# Side-chain swaps in a minibinder against a Mucilaginibacter DinB family protein

The starting design was a three-helix, 66-residue minibinder, modelled with its first helix lying along a DinB family protein from Mucilaginibacter.

Target sequence: MNLPRLRSHIKNRIAMKDLLKELQDTKSELTNLISSISEDDFNAIPFESCWTPSQVTEHIINAVGVDMLYGETKPTPRSPDDKIAETAKLFLNMEIKMESPGFIYPSGKQHSKAEMLDIVNNKFTGLINAVKTLDLSLTCTAFEIPGFGEFTRLEFIWFYIYHTQRHIFQLKNIAKALAG

Starting design: MESQAHTLIFAMADLLERMLKENGRSEAFLSDPDKRIILEGAQSSDPETVQKAYELLTELFKKLRQ

Predicted starting complex, target first:
């Protein structure tokens, strides 16, 4: 048995378990949070110039680009996780504040909780399936994150996780304000 | 594929705006014409419109990350 190859295989299995656990935990946290918000509150504005829970949810699901993982790829000439730590620092080092007027704004559409929960479940099930079936070490070439260059499938999935977790924190604060 | 590109631009533009607001620099750092370019790219499936927003965001994030 080749010890370096065995160590690499064990490391990959541990990394996949950590990623799958984080996806499942993030999905559960988001769906539980949405479920805990009343239908009346889901489309309610908590404060002037603040996003509604449905608008935050719409932003989350639109940013989860499962289809990006199935586009063109190429071999990765670097460690396939090189950009994860910087992405985490970017999303998790910023406090999420109540929305104020700005040039980036949600669609203004109202959504049912049931509709949004179904989409969240489908998106995260899609990510979990991609983790289980795709070579995550490959570089996606169809789109680059602005200012960050090309991401591997692994790096895109962690980007989606961290972006979602940032907005879960925002959604918790909104829900608390609405519950009053 | 194109529908996913503009949604990722929206996510990055939202992050940029929040970073600028925390530093008190949004008006000095990001002009009104630039805001329009980014917003249009975040809401469009037109490749040229998305590409303009992508290039501008790339420049802005490079400045902020240095």
């Amino acid at each position: 048995m080749n010890l370096p190859r065995l160590r690499s295989h064990i490391k990959n299995r541990i990394a996949m378990k950590d990623l799958l656990k984080e996806l499942q935990d993030t999905k559960s946290e988001l769906t539980n949070l949405i479920s805990s918000i009343s239908e009346d509150d889901f489309n309610a504005i908590p404060f002037e110039s603040c996003w509604t829970p449905s608008q935050v949810t719409e932003h989350i699901i639109n940013a989860v680009g499962v289809d990006m993982l199935y586009g063109e790829t190429k071999p990765t000439p670097r460690s396939p996780d090189d950009k994860i730590a910087e992405t985490a620092k970017l999303f998790l080092n910023m406090e999420i504040k109540m929305e104020s007027p700005g040039f980036i704004y949600p669609s203004g559409k109202q959504h049912s909780k049931a509709e949004m929960l179904d989409i969240v479940n489908n998106k995260f099930t899609g990510l979990i399936n991609a983790v289980k079936t795709l070579d995550l070490s490959l570089t996606c070439t169809a789109f680059e994150i602005p200012g960050f260059g090309e991401f591997t499938r692994l790096e895109f999935i962690w980007f989606y996780i961290y972006h979602t977790q940032r907005h879960i924190f925002q959604l918790k604060n909104i829900a608390k304000a609405l519950a009053g | 594929m194109e529908s996913q590109a503009h949604t990722l631009i929206f996510a990055m533009a939202d992050l940029l705006e929040r970073m600028l607001k925390e530093n008190g620099r949004s008006e000095a750092f990001l002009s009104d014409p630039d805001k329009r370019i980014i917003l249009e790219g975040a809401q469009s499936s037109d490749p040229e419109t998305v590409q303009k927003a992508y290039e501008l965001l790339t420049e802005l994030f490079k400045k902020l990350r240095q």

Helix 1 ran past target His59, Leu90, Phe91 and His163. Helix 2 covered the target loop from Phe103 to Tyr105, and helix 3 met the target loop from Phe143 to Phe148. Below, residues belong to the binder unless assigned to the target. All structures and effects came from comparing computed models, and none was measured.

## 1. Design L8M/L15E/K21L/R65Y

Computed against the starting design, L8M/L15E/K21L/R65Y was flat for binding. Glu15 formed hydrogen bonds to target His163 and His167 and a salt bridge to target Arg166, while Tyr65 gave up the arginine's bonds to target Glu86 and Gly147. Gains and losses may have cancelled in the shifted pose, and the starting design remained the running best.

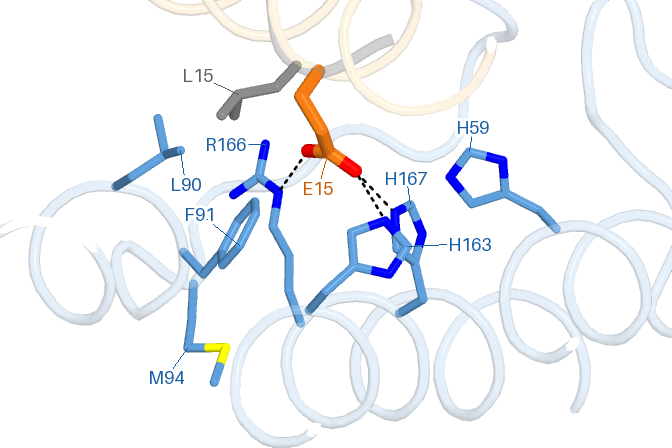
L15E near target His163, Arg166 and His167, with the old side chain gray, the new one orange and target residues blue. These views use one predicted model apiece and draw its polar contacts as dashes; some don't hold up in repeat predictions, and the text doesn't count them.

## 2. Design K35M/F61L

After K35M/F61L, the binder was predicted to bind more loosely. Met35 touched target Phe103 as the lysine had, while position 61 moved from target Phe148 to Pro146. Losing an aromatic pairing may have hurt, although neither swap was tested alone.

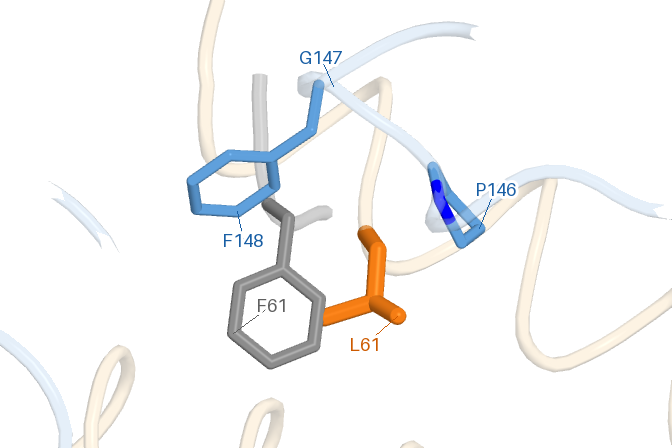
F61L beside target Pro146, Gly147 and Phe148.

## 3. Design T7N/R18I/K21R/T58A

With T7N/R18I/K21R/T58A included, the binder was expected to outbind the running best. Arg18 had sat near the like charge of target Arg166, whereas Ile18 nestled against target Leu90, Phe91, Met98 and Arg166. Arg21 took over its hydrogen bond to the target Lys97 backbone. Asn7 bonded to the target Asn62 backbone, and Ala58 traded a bond to target Gly147 for contact with target Pro146. Replacing repulsion with hydrophobic packing plausibly contributed, and all four swaps were carried forward.

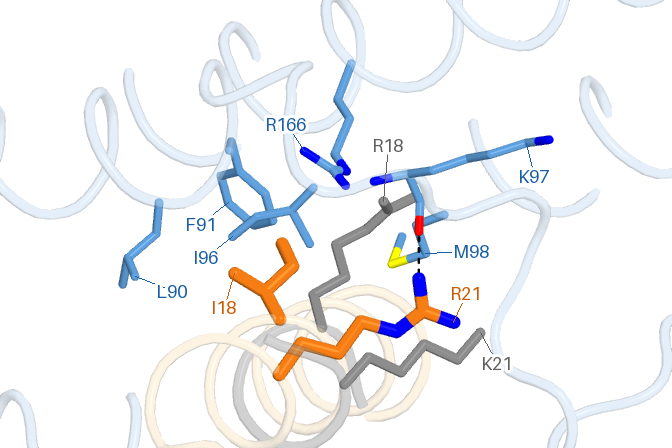
R18I/K21R near target Phe91, Lys97 and Arg166, with the old binder laid onto the new pose.

## 4. Design A11M/Q43M

Introduced into the running best, A11M/Q43M produced a predicted loss in binding. Ala11 had rested on target Phe159 and His163, while Met11 left the histidine and reached target Ala63 and Tyr160. Position 43 stayed peripheral, so crowding at position 11 seemed the likelier cause.

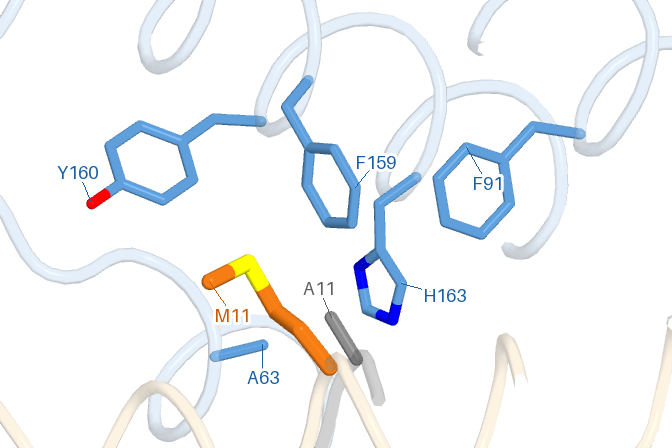
A11M among target Ala63, Phe159, Tyr160 and His163.

## 5. Design L8I/I18Y/L30M/Q43R

The computed effect of L8I/I18Y/L30M/Q43R was about neutral against the running best. Tyr18 left target Leu90 and Phe91 and bonded to the target Glu95 backbone, while Ile8 exchanged target Met68 for target Ile145 and Phe159. The pose shifted, apparently to a comparable fit, and the swaps were not kept.

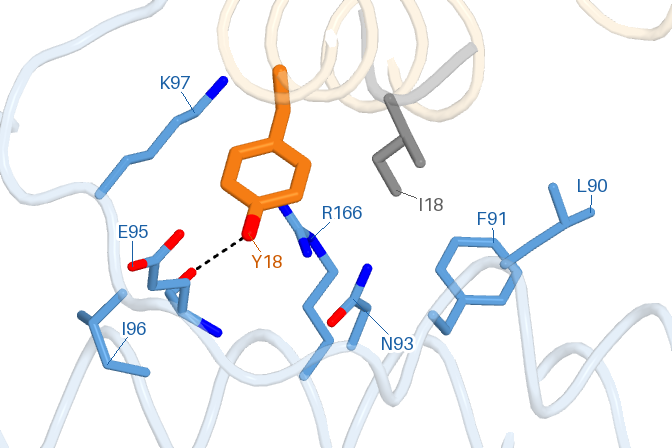
I18Y near target Leu90, Phe91, Glu95 and Arg166.

## 6. Design N7D

After N7D, modelled binding was weaker. Asp7 still touched target Gly65 but lost the hydrogen bond to the target Asn62 backbone. An amide can donate to a backbone carbonyl and a carboxylate cannot, which probably explained the loss.

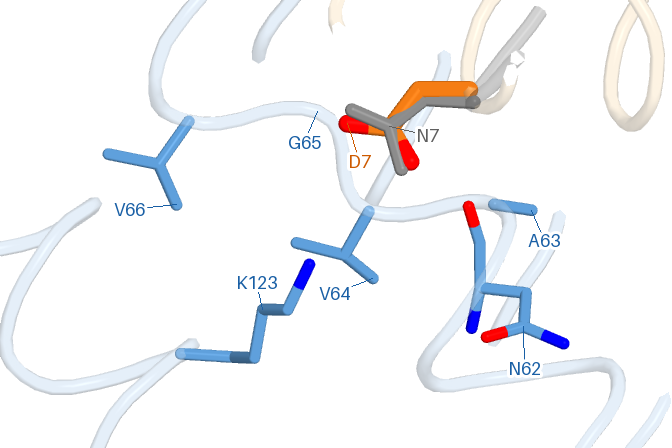
N7D beside target Asn62 and Gly65.

## 7. Design Q4R/M12H

Carrying Q4R/M12H, the binder was predicted to underperform the running best. Arg4 kept the glutamine's partners, including the target Asp67 backbone, and His12 remained on target Pro146. The contacts did not explain the decline.

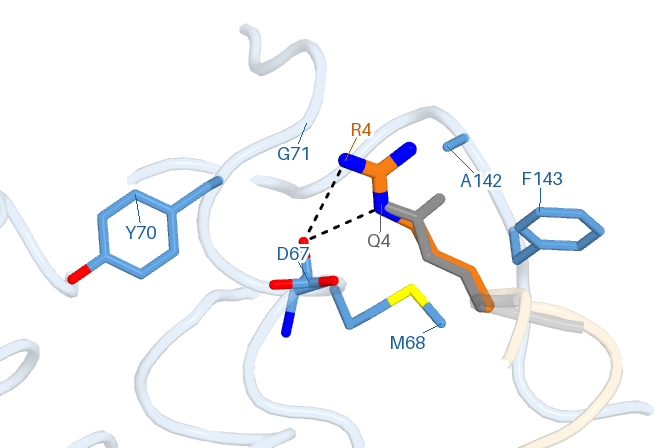
Q4R near target Asp67, Met68 and Phe143.

## 8. Design I9A

Placed in the running best, I9A lowered predicted binding. Ile9 had only grazed target Ile104, and Ala9 made no lasting contact. Gln4 and Phe10 lost target Phe143 and Ala63, respectively, suggesting that the larger side chain had helped seat helix 1.

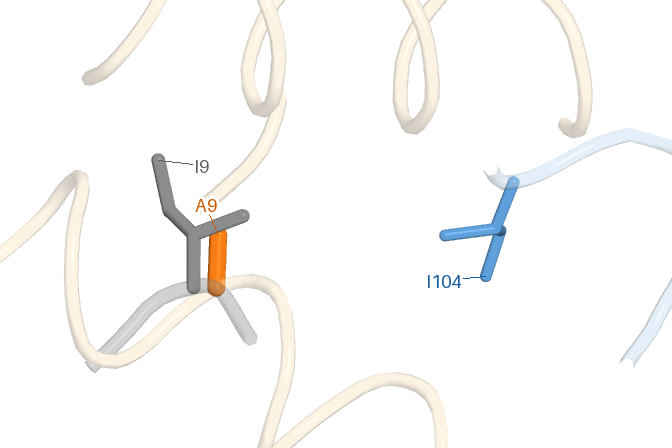
I9A near target Ile104.

## 9. Design I18F/K35R

Computed against the running best, I18F/K35R was negative for binding. Phe18 gained target Ile96 but lost target Leu90 and Met98, while position 35 stayed on target Phe103. A flat ring may have fitted this patch less well than branched isoleucine.

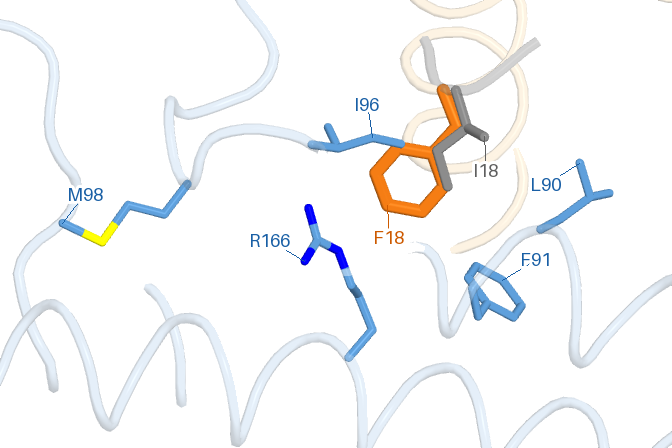
I18F among target Leu90, Phe91, Ile96 and Met98.

## 10. Design Q4H/F10T/L15F/L39Y

After Q4H/F10T/L15F/L39Y, looser binding was expected. His4 lost the bond to target Asp67 and the packing against target Met68 and Phe143. Thr10 offered less surface to the same partners, and Tyr39 stayed on target Tyr105. Phe15 additionally reached target Ile145 and Phe148, apparently without compensating.

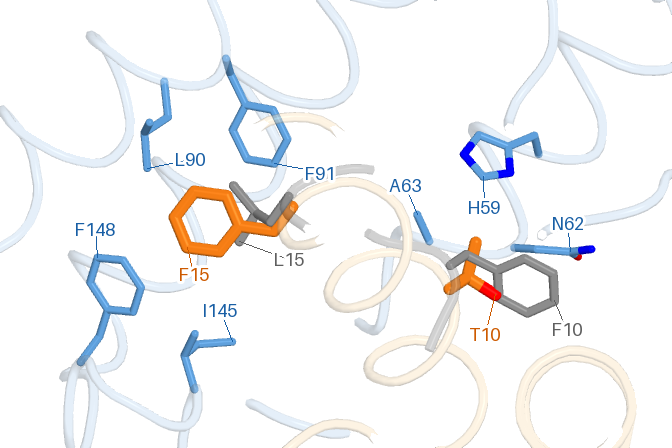
L15F/F10T near target His59, Asn62, Leu90 and Phe148.

## 11. Design F61M

With F61M included, the binder was predicted to outbind the running best. Both side chains lay against target Pro146, but Lys62 now joined that contact and Leu16 reached target Phe103. Flexible methionine may have let helix 3 settle more closely, and the swap was carried forward.

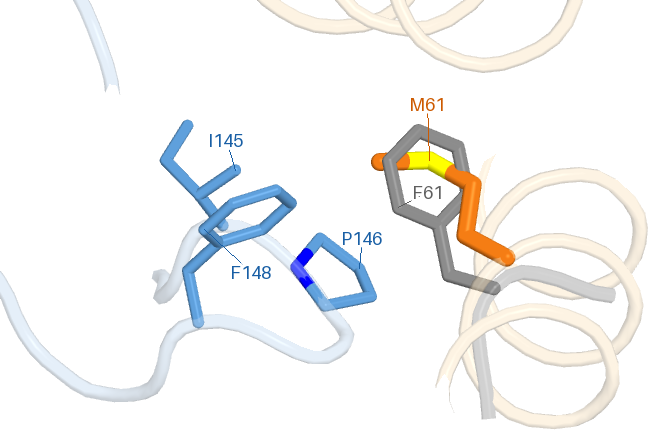
F61M beside target Ile145, Pro146 and Phe148.

## 12. Design N7S/F10I/D32E/L39D

Introduced together, N7S/F10I/D32E/L39D produced a loss in modelled binding. The shorter Ser7 missed the target Asn62 backbone, and positions 10 and 39 both lost target Ile104. These losses seemingly outweighed a new hydrogen bond from Asp39 to the target Tyr105 backbone. Position 32 stayed off the interface.

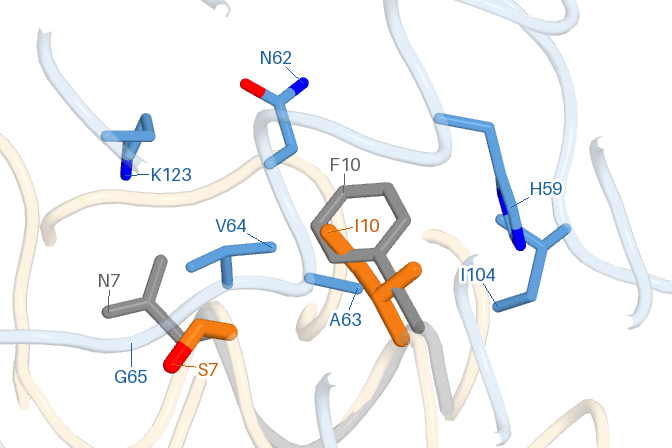
F10I/N7S near target His59, Asn62, Ala63 and Ile104.

## 13. Design D34Q/I38R

Relative to the running best, D34Q/I38R was computed to be negative for binding. Position 34 had no stable target partner in either form. Ile38 had leaned on target Phe103, but Arg38 did not, and Lys35 also lost that ring. A charged side chain probably suited this hydrophobic contact poorly.

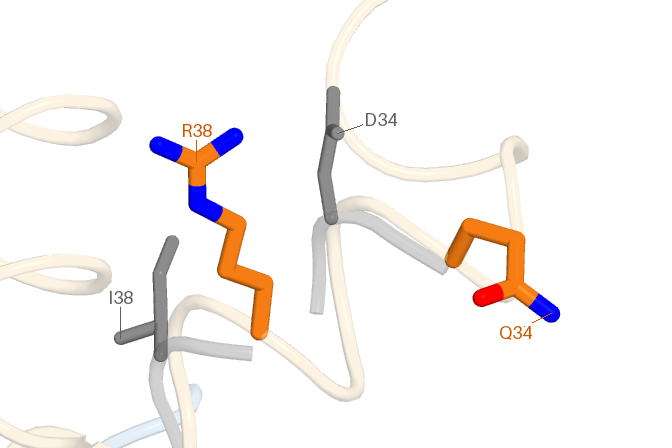
I38R/D34Q, with the old binder laid onto the new pose.

## 14. Design N7D/A42E

After N7D/A42E, the binder was predicted to bind far more loosely. Asp7 again lacked the bond to target Asn62. Glu42 bonded to the target Tyr105 backbone but brought bulk and charge beside target Ile104, and Phe10 lost target His59 and Ile104. The second swap may have compounded the first.

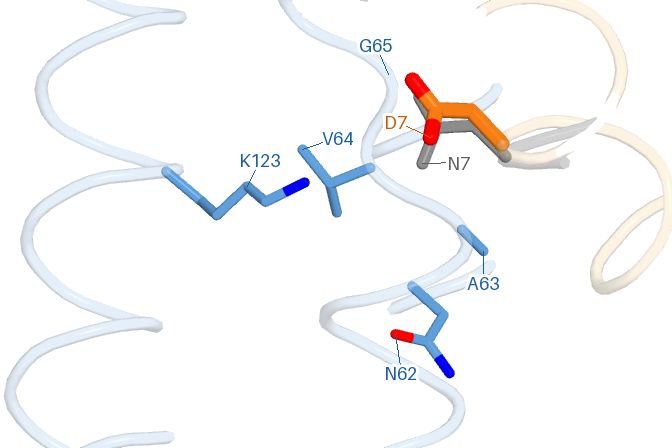
N7D near target Asn62, Gly65 and Lys123.

## 15. Design I9V/I38F

With I9V/I38F present, the binder was expected to fall far short of the running best. Val9 still only brushed target Ile104, and Phe38 stayed on target Phe103. However, Ala11, Met19 and Leu39 lost target His163, Phe148 and Ile104, respectively, so the altered shapes may have disturbed helix packing.

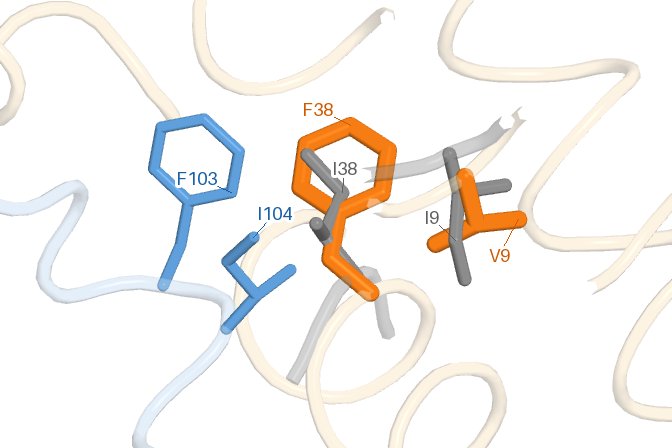
I38F/I9V beside target Phe103 and Ile104.

## 16. Design E17I/L20M

Introduced into the running best, E17I/L20M produced a predicted gain in binding. Ile17 kept target Phe103 and added target Pro101, while Leu39 formed a backbone-to-backbone hydrogen bond with target Phe103. Position 20 remained off the interface. A nonpolar residue plausibly suited this loop better than glutamate, although neither swap was isolated. Both were carried forward.

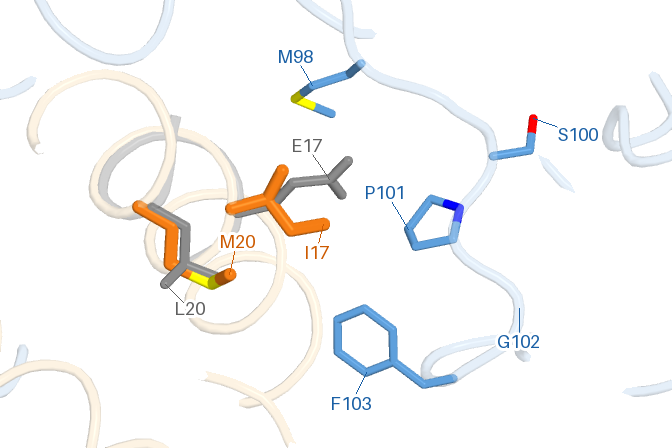
E17I/L20M near target Met98, Pro101 and Phe103.

## 17. Design M12L

Computed against the running best, M12L was strongly negative for binding. Leu12 kept target Pro146 and added target Ile145, yet Glu2 lost its salt bridge to target Lys123, and Ala13 and Ile17 lost target Phe103 and Pro101, respectively. Branching may have nudged helix 1, though local contacts did not explain so large a drop.

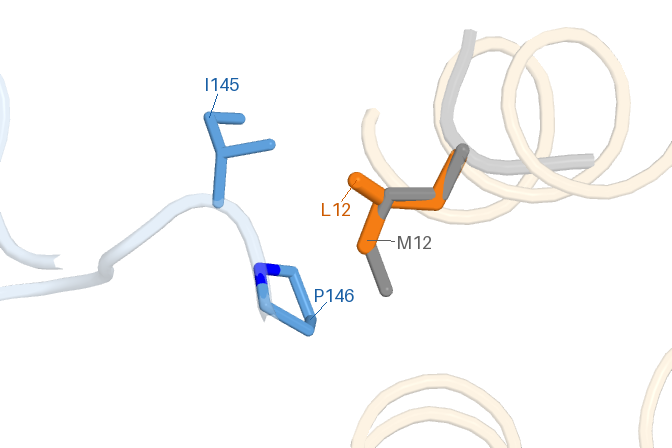
M12L beside target Ile145 and Pro146.

## 18. Design D14N/L15I/L30V/L39E

After D14N/L15I/L30V/L39E, modelled binding was far weaker. Asn14 kept the hydrogen bonds to target His59, His163 and His167 but lacked aspartate's charge, and Ile15 kept the leucine's partners. Val30 lost target Phe103, and Glu39 gave up both the backbone bond and close packing there. Releasing this loop probably contributed.

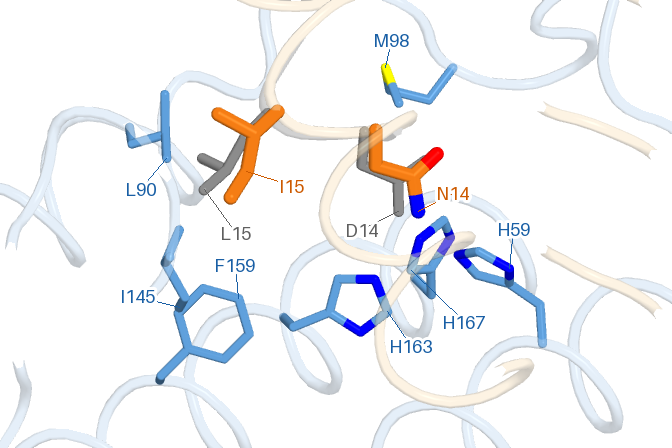
D14N/L15I near target His59, Leu90, His163 and His167.

## What the predictions favored

The best design overall combined T7N/E17I/R18I/L20M/K21R/T58A/F61M and was predicted to bind far better than the start, with a confidently modelled interface.

Final design: MESQAHNLIFAMADLLIIMMRENGRSEAFLSDPDKRIILEGAQSSDPETVQKAYELLAELMKKLRQ

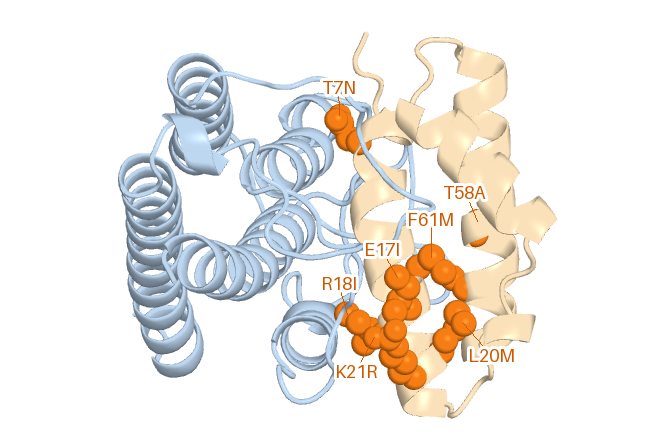
The final complex, with the target pale blue, the binder pale orange and side chains that differ from the start as orange spheres.

On helix 1, the predictions favored a hydrogen-bonding amide at position 7, isoleucine at 9 and unbranched methionine at 12, each supported by a single swap. Combined swaps pointed less directly to aromatic Phe10, small Ala11, aliphatic Ile17 and Ile18, and Arg21 reaching the target Lys97 backbone. Asp14 engaged the target's histidine cluster, and Leu15 covered target Leu90 and Phe91.

The flanking target loops favored nonpolar partners: Leu30, Ile38, Leu39 and Ala42 around target Phe103 and Ile104, and flexible Met61 on target Pro146. The predictions argued against Asp7, Ala9 and Leu12 and, less directly, against charge at positions 38, 39 and 42, bulk at 11, or a positive charge facing target Arg166.